Mutating a nanobody against Mth938-like domain-containing protein

A cysteine at the very end of the chain was the most distinctive residue of this site on Mth938-like domain-containing protein. The site also took in strands near the N-terminus, several loops and one side of a helix.

Target sequence (possibly one domain of the protein): MIDSYRFGRIVIDGEEYTSDVIVYQDRVDGGWWRREGHTLRKEDLKDVLEGSPRLLIIGTGAYGRMKVPDETRRFIESRGIELQILKTGEACEAYNRLPDKEGAVAALHLTC

Starting nanobody: EVQLVESGGGLVQPGGSLTLSCAASGSSISSYNMAWYRQAPGKKRELVAGIGADGITDYMDSVKGRFTISRDNAKNSVYLQMNSLRAEDTAVYYCAAEEDTGYFFSVGDEYWGQGTLVTVSS

Predicted complex (target, then binder):
């Protein structure tokens, strides 16, 4: 359950994170970083993709500044993964509204 | 209810530096996320740098390492230190404030300054 989100801060199950996060059904990875801070590459999602999620929600930042290149999008979709790309506030809402979080992962950029 | 006035723009040579200031009035900016945007002629307005109410910052990749955003809540002001300026940094720079409403970073009240022109030219 994502409790709150604001620029640079997210609270998940009562725990606060100030760096980018990946939210799994049963845990949060609070140390997500990318080689290019505002461009998402398939290499930045290695651990996520190894889990073979059914749904990946990508939060592109409060202002949507993180880009998801077509190459990255196509790579994810070629694995049979449903992909949603939203500004992080909307991504949090989408994740919370899922009736079932099994196989769902949210990768969230917290700042720009 | 928040009025924002930018200053510090001007003509500068490539490699030079400028400090932009954004003075806020009407209300305290302490609960606001603050940002600098810029708009070059013929281009869309783009985010340059942001600073959260608690001081967390982020930058456009092309300015990271050259620009520094900061805030001084006691002076109700936000600053943009611009170093190693390039011709492509030429733009009108705008200060913006968005109220930090918490959950889902929803759009609260949003306020904009009138802009200050920065020209980087030989």
């Amino acid at each position: 359950m994502i409790d709150s989100y604001r620029f640079g801060r997210i609270v998940i199950d009562g725990e606060e994170y100030t760096s980018d996060v990946i939210v799994y059904q049963d845990r949060v990875d609070g140390g997500w970083w990318r080689r290019e801070g505002h461009t998402l590459r398939k290499e930045d999602l290695k651990d996520v993709l190894e889990g073979s999620p059914r749904l990946l929600i990508i939060g592109t930042g409060a202002y949507g500044r993180m880009k998801v290149p077509d190459e990255t999008r196509r790579f994810i979709e070629s694995r049979g993964i449903e992909l949603q790309i939203l500004k992080t506030g909307e991504a949090c809402e989408a994740y919370n509204r899922l009736p079932d979080k099994e196989g769902a992962v949210a990768a969230l950029h917290l700042t720009c | 209810e928040v009025q924002l006035v930018e200053s510090g723009g001007g003509l500068v040579q490539p490699g030079g530096s400028l400090t932009l200031s954004c003075a806020a009035s009407g209300s305290s900016i302490s609960s606001y996320n603050m940002a600098w945007y810029r708009q070059a002629p013929g281009k869309k307005r783009e985010l340059v740098a942001g600073i959260g109410a608690d001081g967390i910052t982020d930058y456009m990749d092309s300015v990271k390492g050259r620009f520094t955003i900061s805030r001084d809540n006691a002076k109700n002001s936000v600053y943009l230190q611009m170093n190693s300026l390039r011709a492509e940094d030429t733009a009108v720079y705008y200060c913006a404030a968005e109220e930090d409403t918490g959950y889902f970073f929803s759009v609260g009240d949003e306020y904009w300054g009138q802009g200050t022109l920065v020209t980087v030219s030989s």

All structures and outcomes here came from computation, and none was measured at the bench. Numbering runs sequentially along each chain rather than by an antibody scheme.

At the start, the nanobody's CDR2 placed Asp58 against the target's His38, Thr111 and Cys112, and Ile56 against Gly8 and Thr18. In CDR3, Asp100 formed a salt bridge with target Arg6, while Phe104 reached the helix. Each trial was made from the best design so far and compared with it.

1. F104V underperformed the starting design in silico and was dropped. Phe104 had rested against target Gly89, Cys92 and Glu93 while its backbone hydrogen-bonded to that of Tyr5. The variant could not be placed reliably on the target, so its contacts were unknown. A short, branched valine probably could not cover the helix as the ring had.

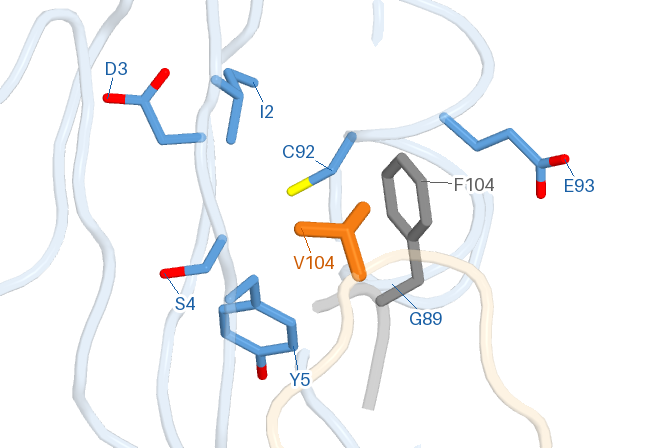
F104V near target Tyr5, Gly89, Cys92 and Glu93, with the old side chain in gray, the new one in orange and target residues in blue. Throughout, dashed lines are the polar contacts of just the one model drawn; only those that persist from model to model count as bonds in the text.

2. Y103P, F104Y and F105T, all in CDR3, were together predicted to diminish binding. Tyr103 had leaned on target Ser4 and Phe104 on the helix, while Phe105 had no lasting partner. No dependable complex emerged. Proline restricts the backbone, tyrosine adds a hydroxyl and threonine removes a ring, but their effects could not be separated. The starting design stayed.

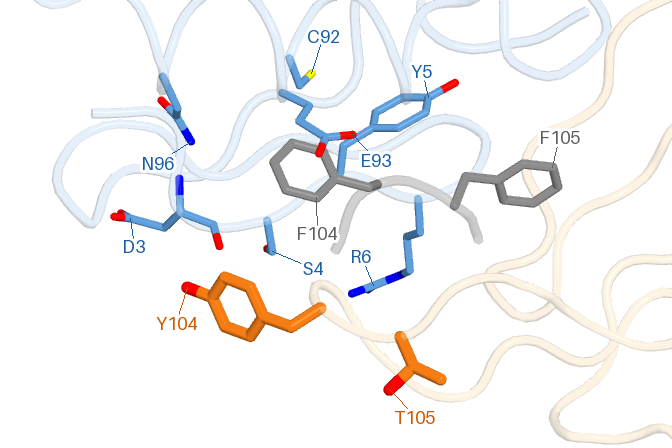
F104Y and F105T overlaid on the earlier design's pose, near target Tyr5, Cys92 and Glu93.

3. D54L, in CDR2, outperformed the starting design in silico and was carried forward. Asp54 had only grazed target Arg9, whereas leucine lay against both Arg6 and Arg9. An acid looks like the natural partner for arginines, but this one had formed no salt bridge. Arginine also has a hydrocarbon stem, so a nonpolar neighbor may have suited the spot better than an unpaired charge.

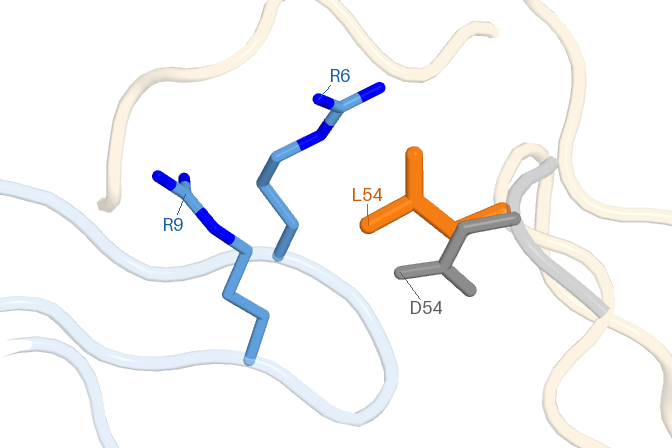
D54L beside target Arg6 and Arg9.

4. N33W, D58N and F104D underperformed the best design so far by a wide margin in silico and were discarded. Asn33 in CDR1 had brushed target Phe7 and Tyr63. Asp58 had hydrogen-bonded to His38, Thr111 and the backbone of Cys112, and Phe104 had sat between the N-terminal strand and the helix. The variant had no trustworthy placement. Crowding by tryptophan, the lost charge at 58 and a new acid near target Asp3 and Glu93 were all plausible causes.

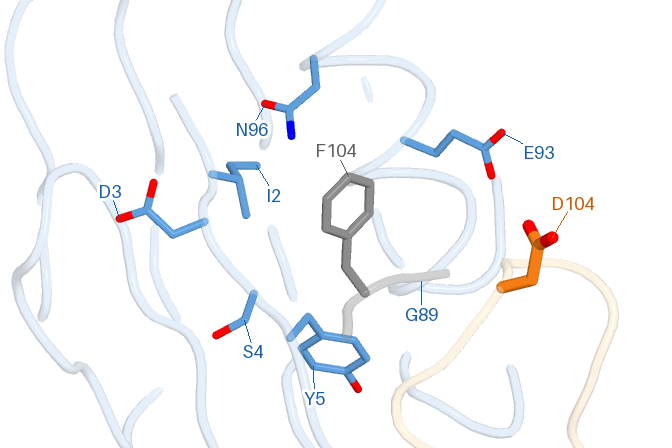
F104D superimposed on the earlier design's pose, with target Asp3, Tyr5, Glu93 and Asn96.

5. The CDR2 mutations L54F, I56E and D58P were predicted to diminish binding sharply, and none was kept. They replaced the leucine on target Arg6 and Arg9, the isoleucine on Gly8 and the hydrogen-bonding aspartate. The modelled complex was too uncertain to interpret. Proline cannot make aspartate's side-chain hydrogen bonds, which made it a suspect, though the other mutations may have contributed.

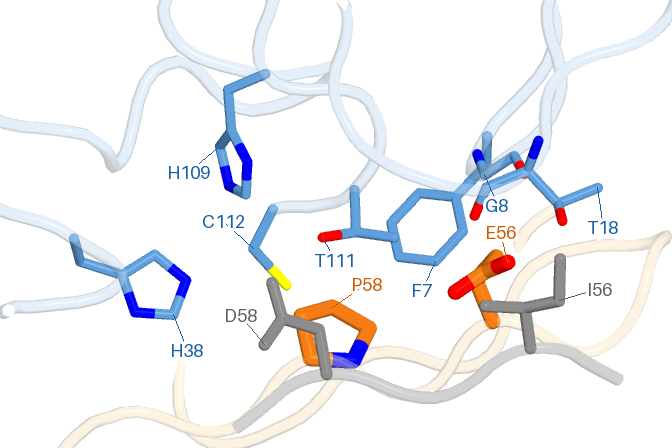
D58P and I56E laid onto the earlier design's pose, near target Gly8, Thr18, His38, Thr111 and Cys112.

6. F105L performed about the same in silico as the best design so far, so phenylalanine stayed. By then Phe105 in CDR3 touched target Glu93, and leucine did likewise. In this arrangement of the loop, that contact apparently did not require an aromatic ring.

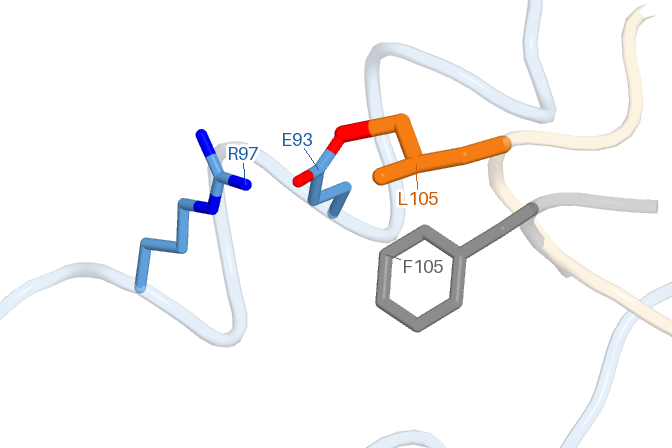
F105L with target Glu93 and Arg97.

7. G50Y with G102Q greatly underperformed in silico and was set aside. Gly50 in CDR2 had lain just within reach of target Phe7 and Cys112, and Gly102 in CDR3 had skimmed Ser4, Tyr5 and Arg6. No reliable binding mode was found. Glycine fits tight spaces and allows unusual backbone angles, so either replacement could have crowded the interface or distorted a loop.

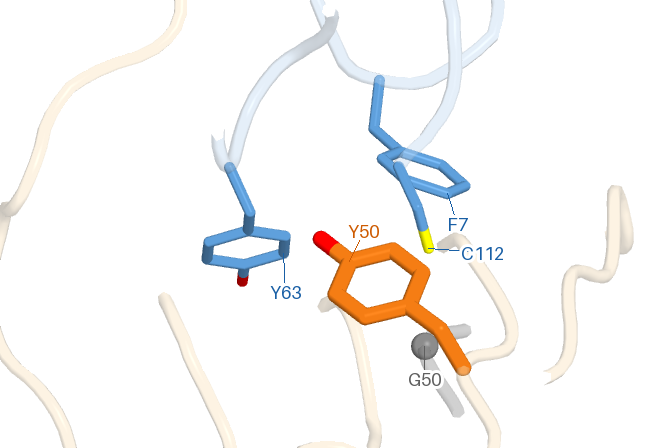
G50Y among target Phe7, Tyr63 and Cys112.

8. G50F, L54S and G102Q were predicted to diminish binding severely, leaving the best design so far unchanged. The same two glycines gained side chains, and a small polar serine replaced the leucine on target Arg6 and Arg9. Again the new contacts could not be established. Since phenylalanine lacks tyrosine's hydroxyl, that group alone seemed an unlikely explanation for the previous result.

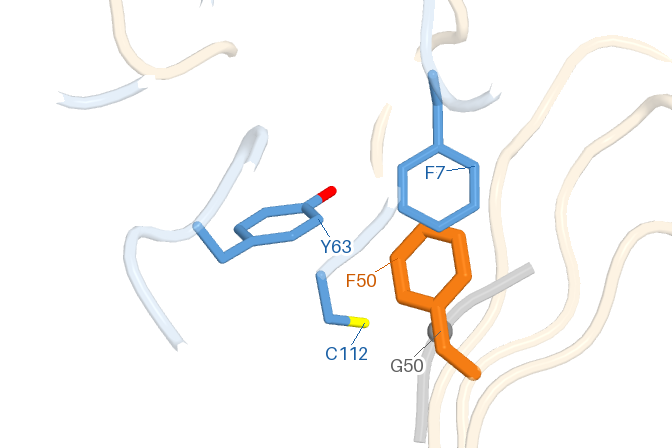
G50F among target Phe7, Tyr63 and Cys112.

9. D58I underperformed heavily in silico and was rejected. Changing this CDR2 residue alone was enough to leave the nanobody without a credible position on the target. Isoleucine's side chain cannot reproduce the hydrogen bonds to target His38, Thr111 and the Cys112 backbone. That pointed to Asp58 as a polar anchor, consistent with the large losses in trials 4 and 5.

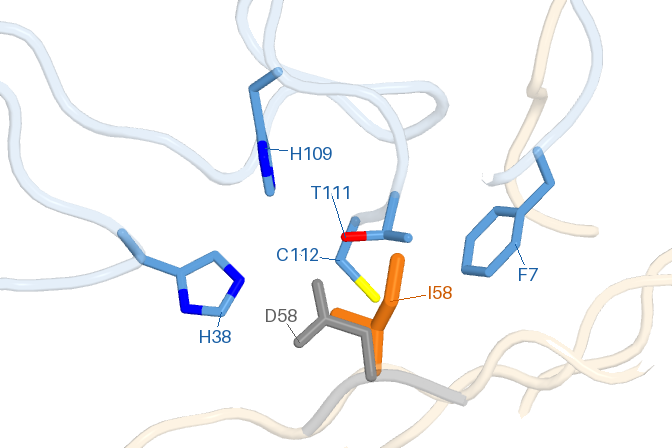
D58I overlaid on the earlier design's pose, beside target His38, Thr111 and Cys112.

10. D100E and V107S, both in CDR3, were predicted to boost binding and were adopted. Glu100 kept the salt bridge and close contact with target Arg6 and added a hydrogen bond to the Phe7 backbone, plausibly through its longer reach. Residue 107 had no persistent contact in either form. Nearby, the nanobody's Tyr103 and Phe105 gained backbone hydrogen bonds with target Tyr5, and Phe105 left Glu93 to lie against Tyr5. This strand-like pairing may have helped, but neither mutation was tested alone.

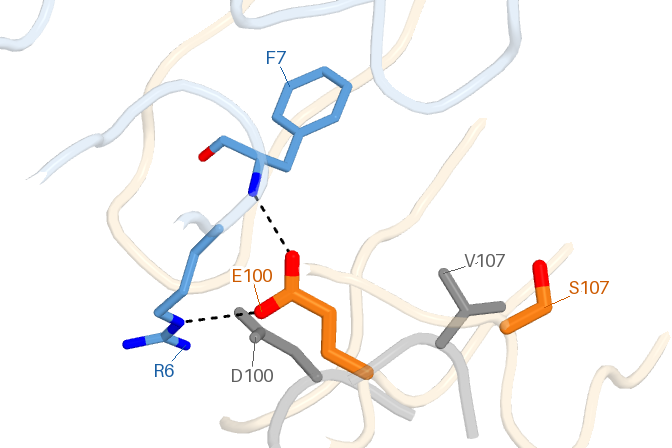
D100E and V107S, shown with target Arg6 and Phe7.

11. E98I outperformed the best design so far in silico and took its place. Glu98 in CDR3 had hydrogen-bonded to target Tyr63 at the start, but by this stage only grazed it, as did isoleucine. Elsewhere, the nanobody's Leu54 regained a contact with target Arg6. The local contacts did not explain the gain, though removing a poorly paired charge may have helped.

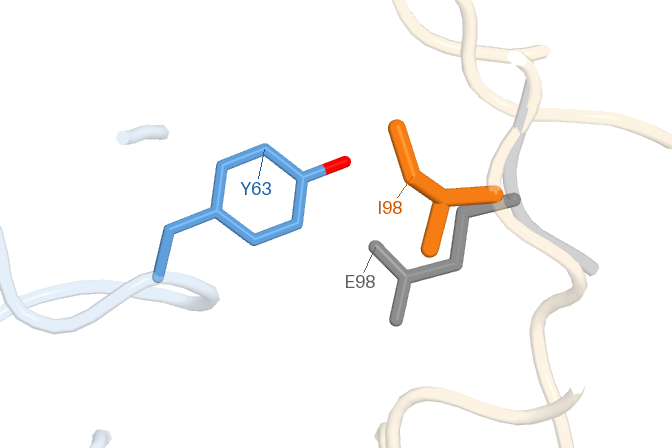
E98I next to target Tyr63.

12. L54G plus F105K was predicted to diminish binding and was not retained. Gly54 kept only a faint touch on target Arg6, where leucine had covered Arg6 and Arg9. Lys105 lay against Tyr5 and Arg6 but lacked phenylalanine's contacts with Ala62 and Tyr63. The backbone bonds from nanobody residues 103 and 105 to Tyr5 disappeared, as did Phe104's contact with target Asp3. Disrupted strand pairing was a likely cost, although the glycine could have shared responsibility.

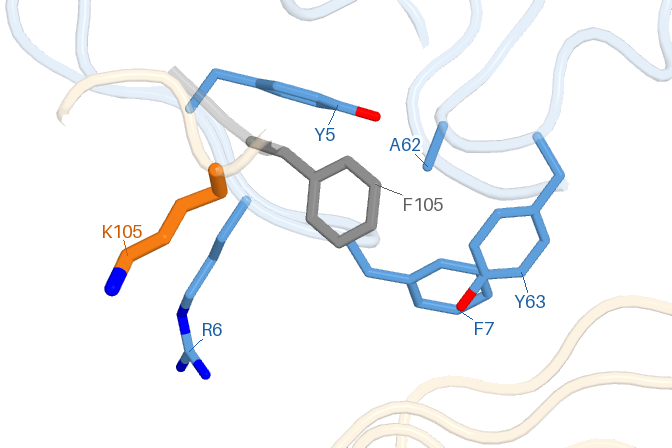
F105K with target Tyr5, Arg6, Ala62 and Tyr63.

13. G50Y, this time alone, underperformed in silico, and glycine stayed. Tyrosine pressed against target Phe7, Tyr63 and Cys112 and hydrogen-bonded to Tyr63, where glycine had made only glancing contacts. However, the nanobody's Asn33 lost its packing on Phe7, and Leu54 came off Arg6. The ring may have wedged its neighbors away, a reminder that new local contacts can carry a cost elsewhere.

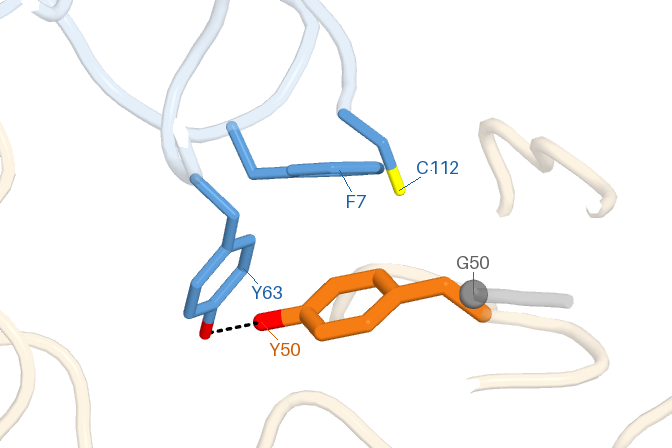
G50Y beside target Phe7, Tyr63 and Cys112.

14. L54Q, I98E and F104Y were jointly predicted to diminish binding and were dropped. Gln54 hydrogen-bonded to target Arg9 but left Arg6, and Glu98 brushed Tyr63 as isoleucine had. Tyr104 kept most of phenylalanine's contacts, lost Asp3, and hydrogen-bonded to Asn96 and the Ile2 backbone. Such bonds need not pay off, because polar groups give up water to form them. The trial also reversed the favorable E98I, so the loss could not be pinned on tyrosine or glutamine.

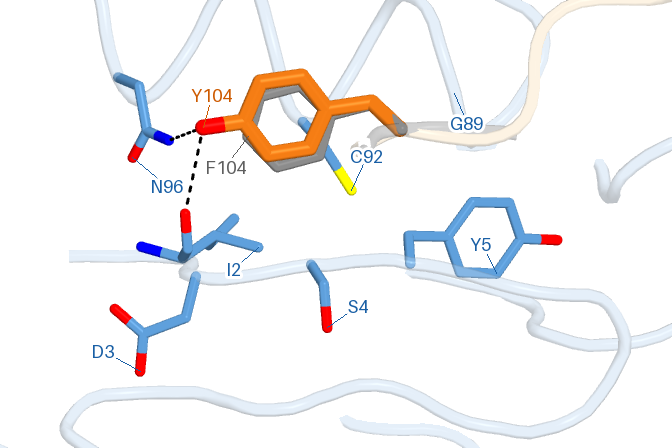
F104Y with target Ile2, Ser4, Cys92 and Asn96.

15. I51L and I98L underperformed in silico, so both isoleucines remained. Residue 51 in CDR2 lost its light touch on target Phe7. Leu98 settled more closely against Tyr63, and the nanobody's Asn33 gained a hydrogen bond to that tyrosine. These contacts did not account for the decline, which might instead have reflected altered packing within the nanobody.

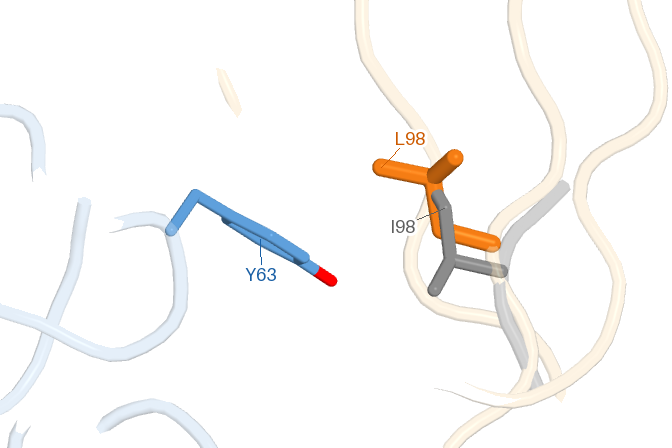
I98L next to target Tyr63.

16. L54F left predicted binding essentially unchanged, and leucine was kept. Phenylalanine made no consistent contact with the target, whereas leucine had lain on Arg6 and Arg9. Losing those contacts at no clear cost suggested that the gain in trial 3 owed more to removing aspartate than to leucine's particular fit.

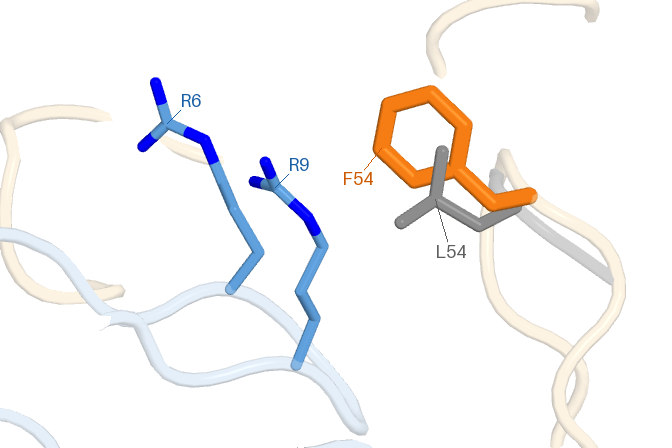
L54F shown with target Arg6 and Arg9.

17. G52A, in CDR2, was predicted to diminish binding and was not taken up. The added methyl group rested on target Phe7, which glycine had scarcely reached. Meanwhile the nanobody's Asn33 lost its packing on Phe7, and Leu54 lost both arginines. As at position 50, extra bulk seemed to hold the surrounding surface away from the target.

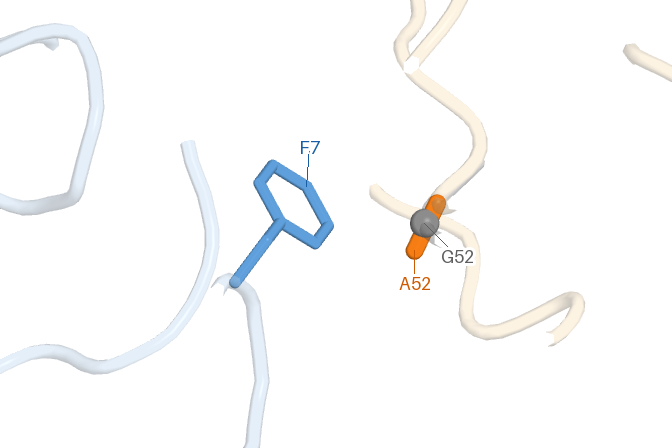
G52A beside target Phe7.

18. G102R, Y103P and S106V, all in CDR3, outperformed the best design so far in silico and were kept. Val106 packed against target Gly89, Glu90 and Glu93, where serine had found no stable partner. Pro103 preserved the backbone bond to Tyr5 and added contact with Ser4. Arg102 replaced an unengaged glycine and sat near target Arg6, a potentially repulsive pairing. Glu100 also lost its bond to Phe7, and Phe104 its contact with Gly89. New helix packing and a stiffer loop may have outweighed these costs, but no single mutation could be credited.

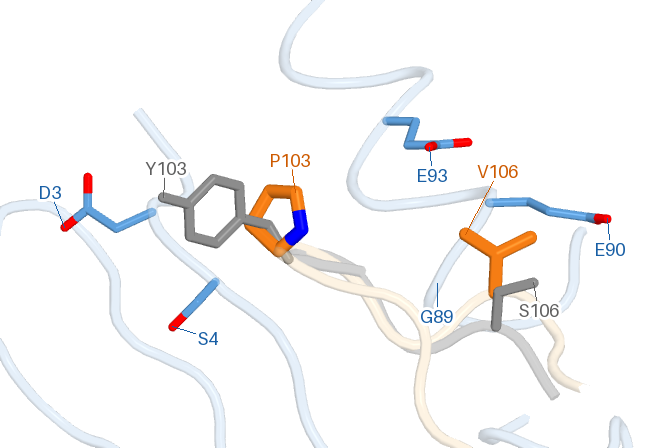
Y103P and S106V with target Ser4, Gly89, Glu90 and Glu93.

The design from trial 18 was the best overall, carrying D54L, E98I, D100E, G102R, Y103P, S106V and V107S. It far outperformed the starting nanobody in silico, and its interface was predicted with confidence.

Final nanobody: EVQLVESGGGLVQPGGSLTLSCAASGSSISSYNMAWYRQAPGKKRELVAGIGALGITDYMDSVKGRFTISRDNAKNSVYLQMNSLRAEDTAVYYCAAIEETRPFFVSGDEYWGQGTLVTVSS

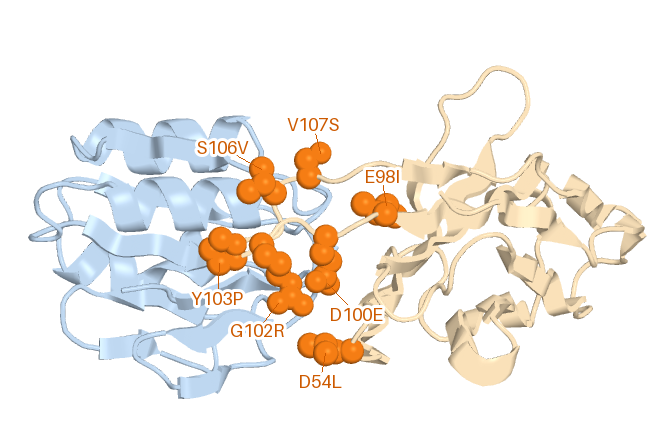
The whole final complex, with the target in pale blue, the nanobody in pale orange and the side chains that differ from the start as orange spheres.

For this target, the predictions favored a polar anchor in CDR2 and a largely hydrophobic CDR3 paired with the N-terminal strand. The clearest preference was for aspartate at nanobody position 58, hydrogen-bonded to target His38, Thr111 and Cys112. Next came phenylalanine at 104, between the strand and the helix. The best design also had glutamate at 100 facing target Arg6, backbone bonds from Pro103 and Phe105 to target Tyr5, and valine at 106 on the helix, although these features arose from combined mutations. Nonpolar residues were preferred over acids at 54 and 98. The nanobody's Leu47, Ile56 and Met60 supplied further packing but were never tested individually.

The predictions argued against replacing Asp58, shrinking Phe104, or enlarging Gly50 and Gly52 beside target Phe7. They also gave reason to protect the backbone pairing with Tyr5, and to weigh any added contact against what it displaced elsewhere.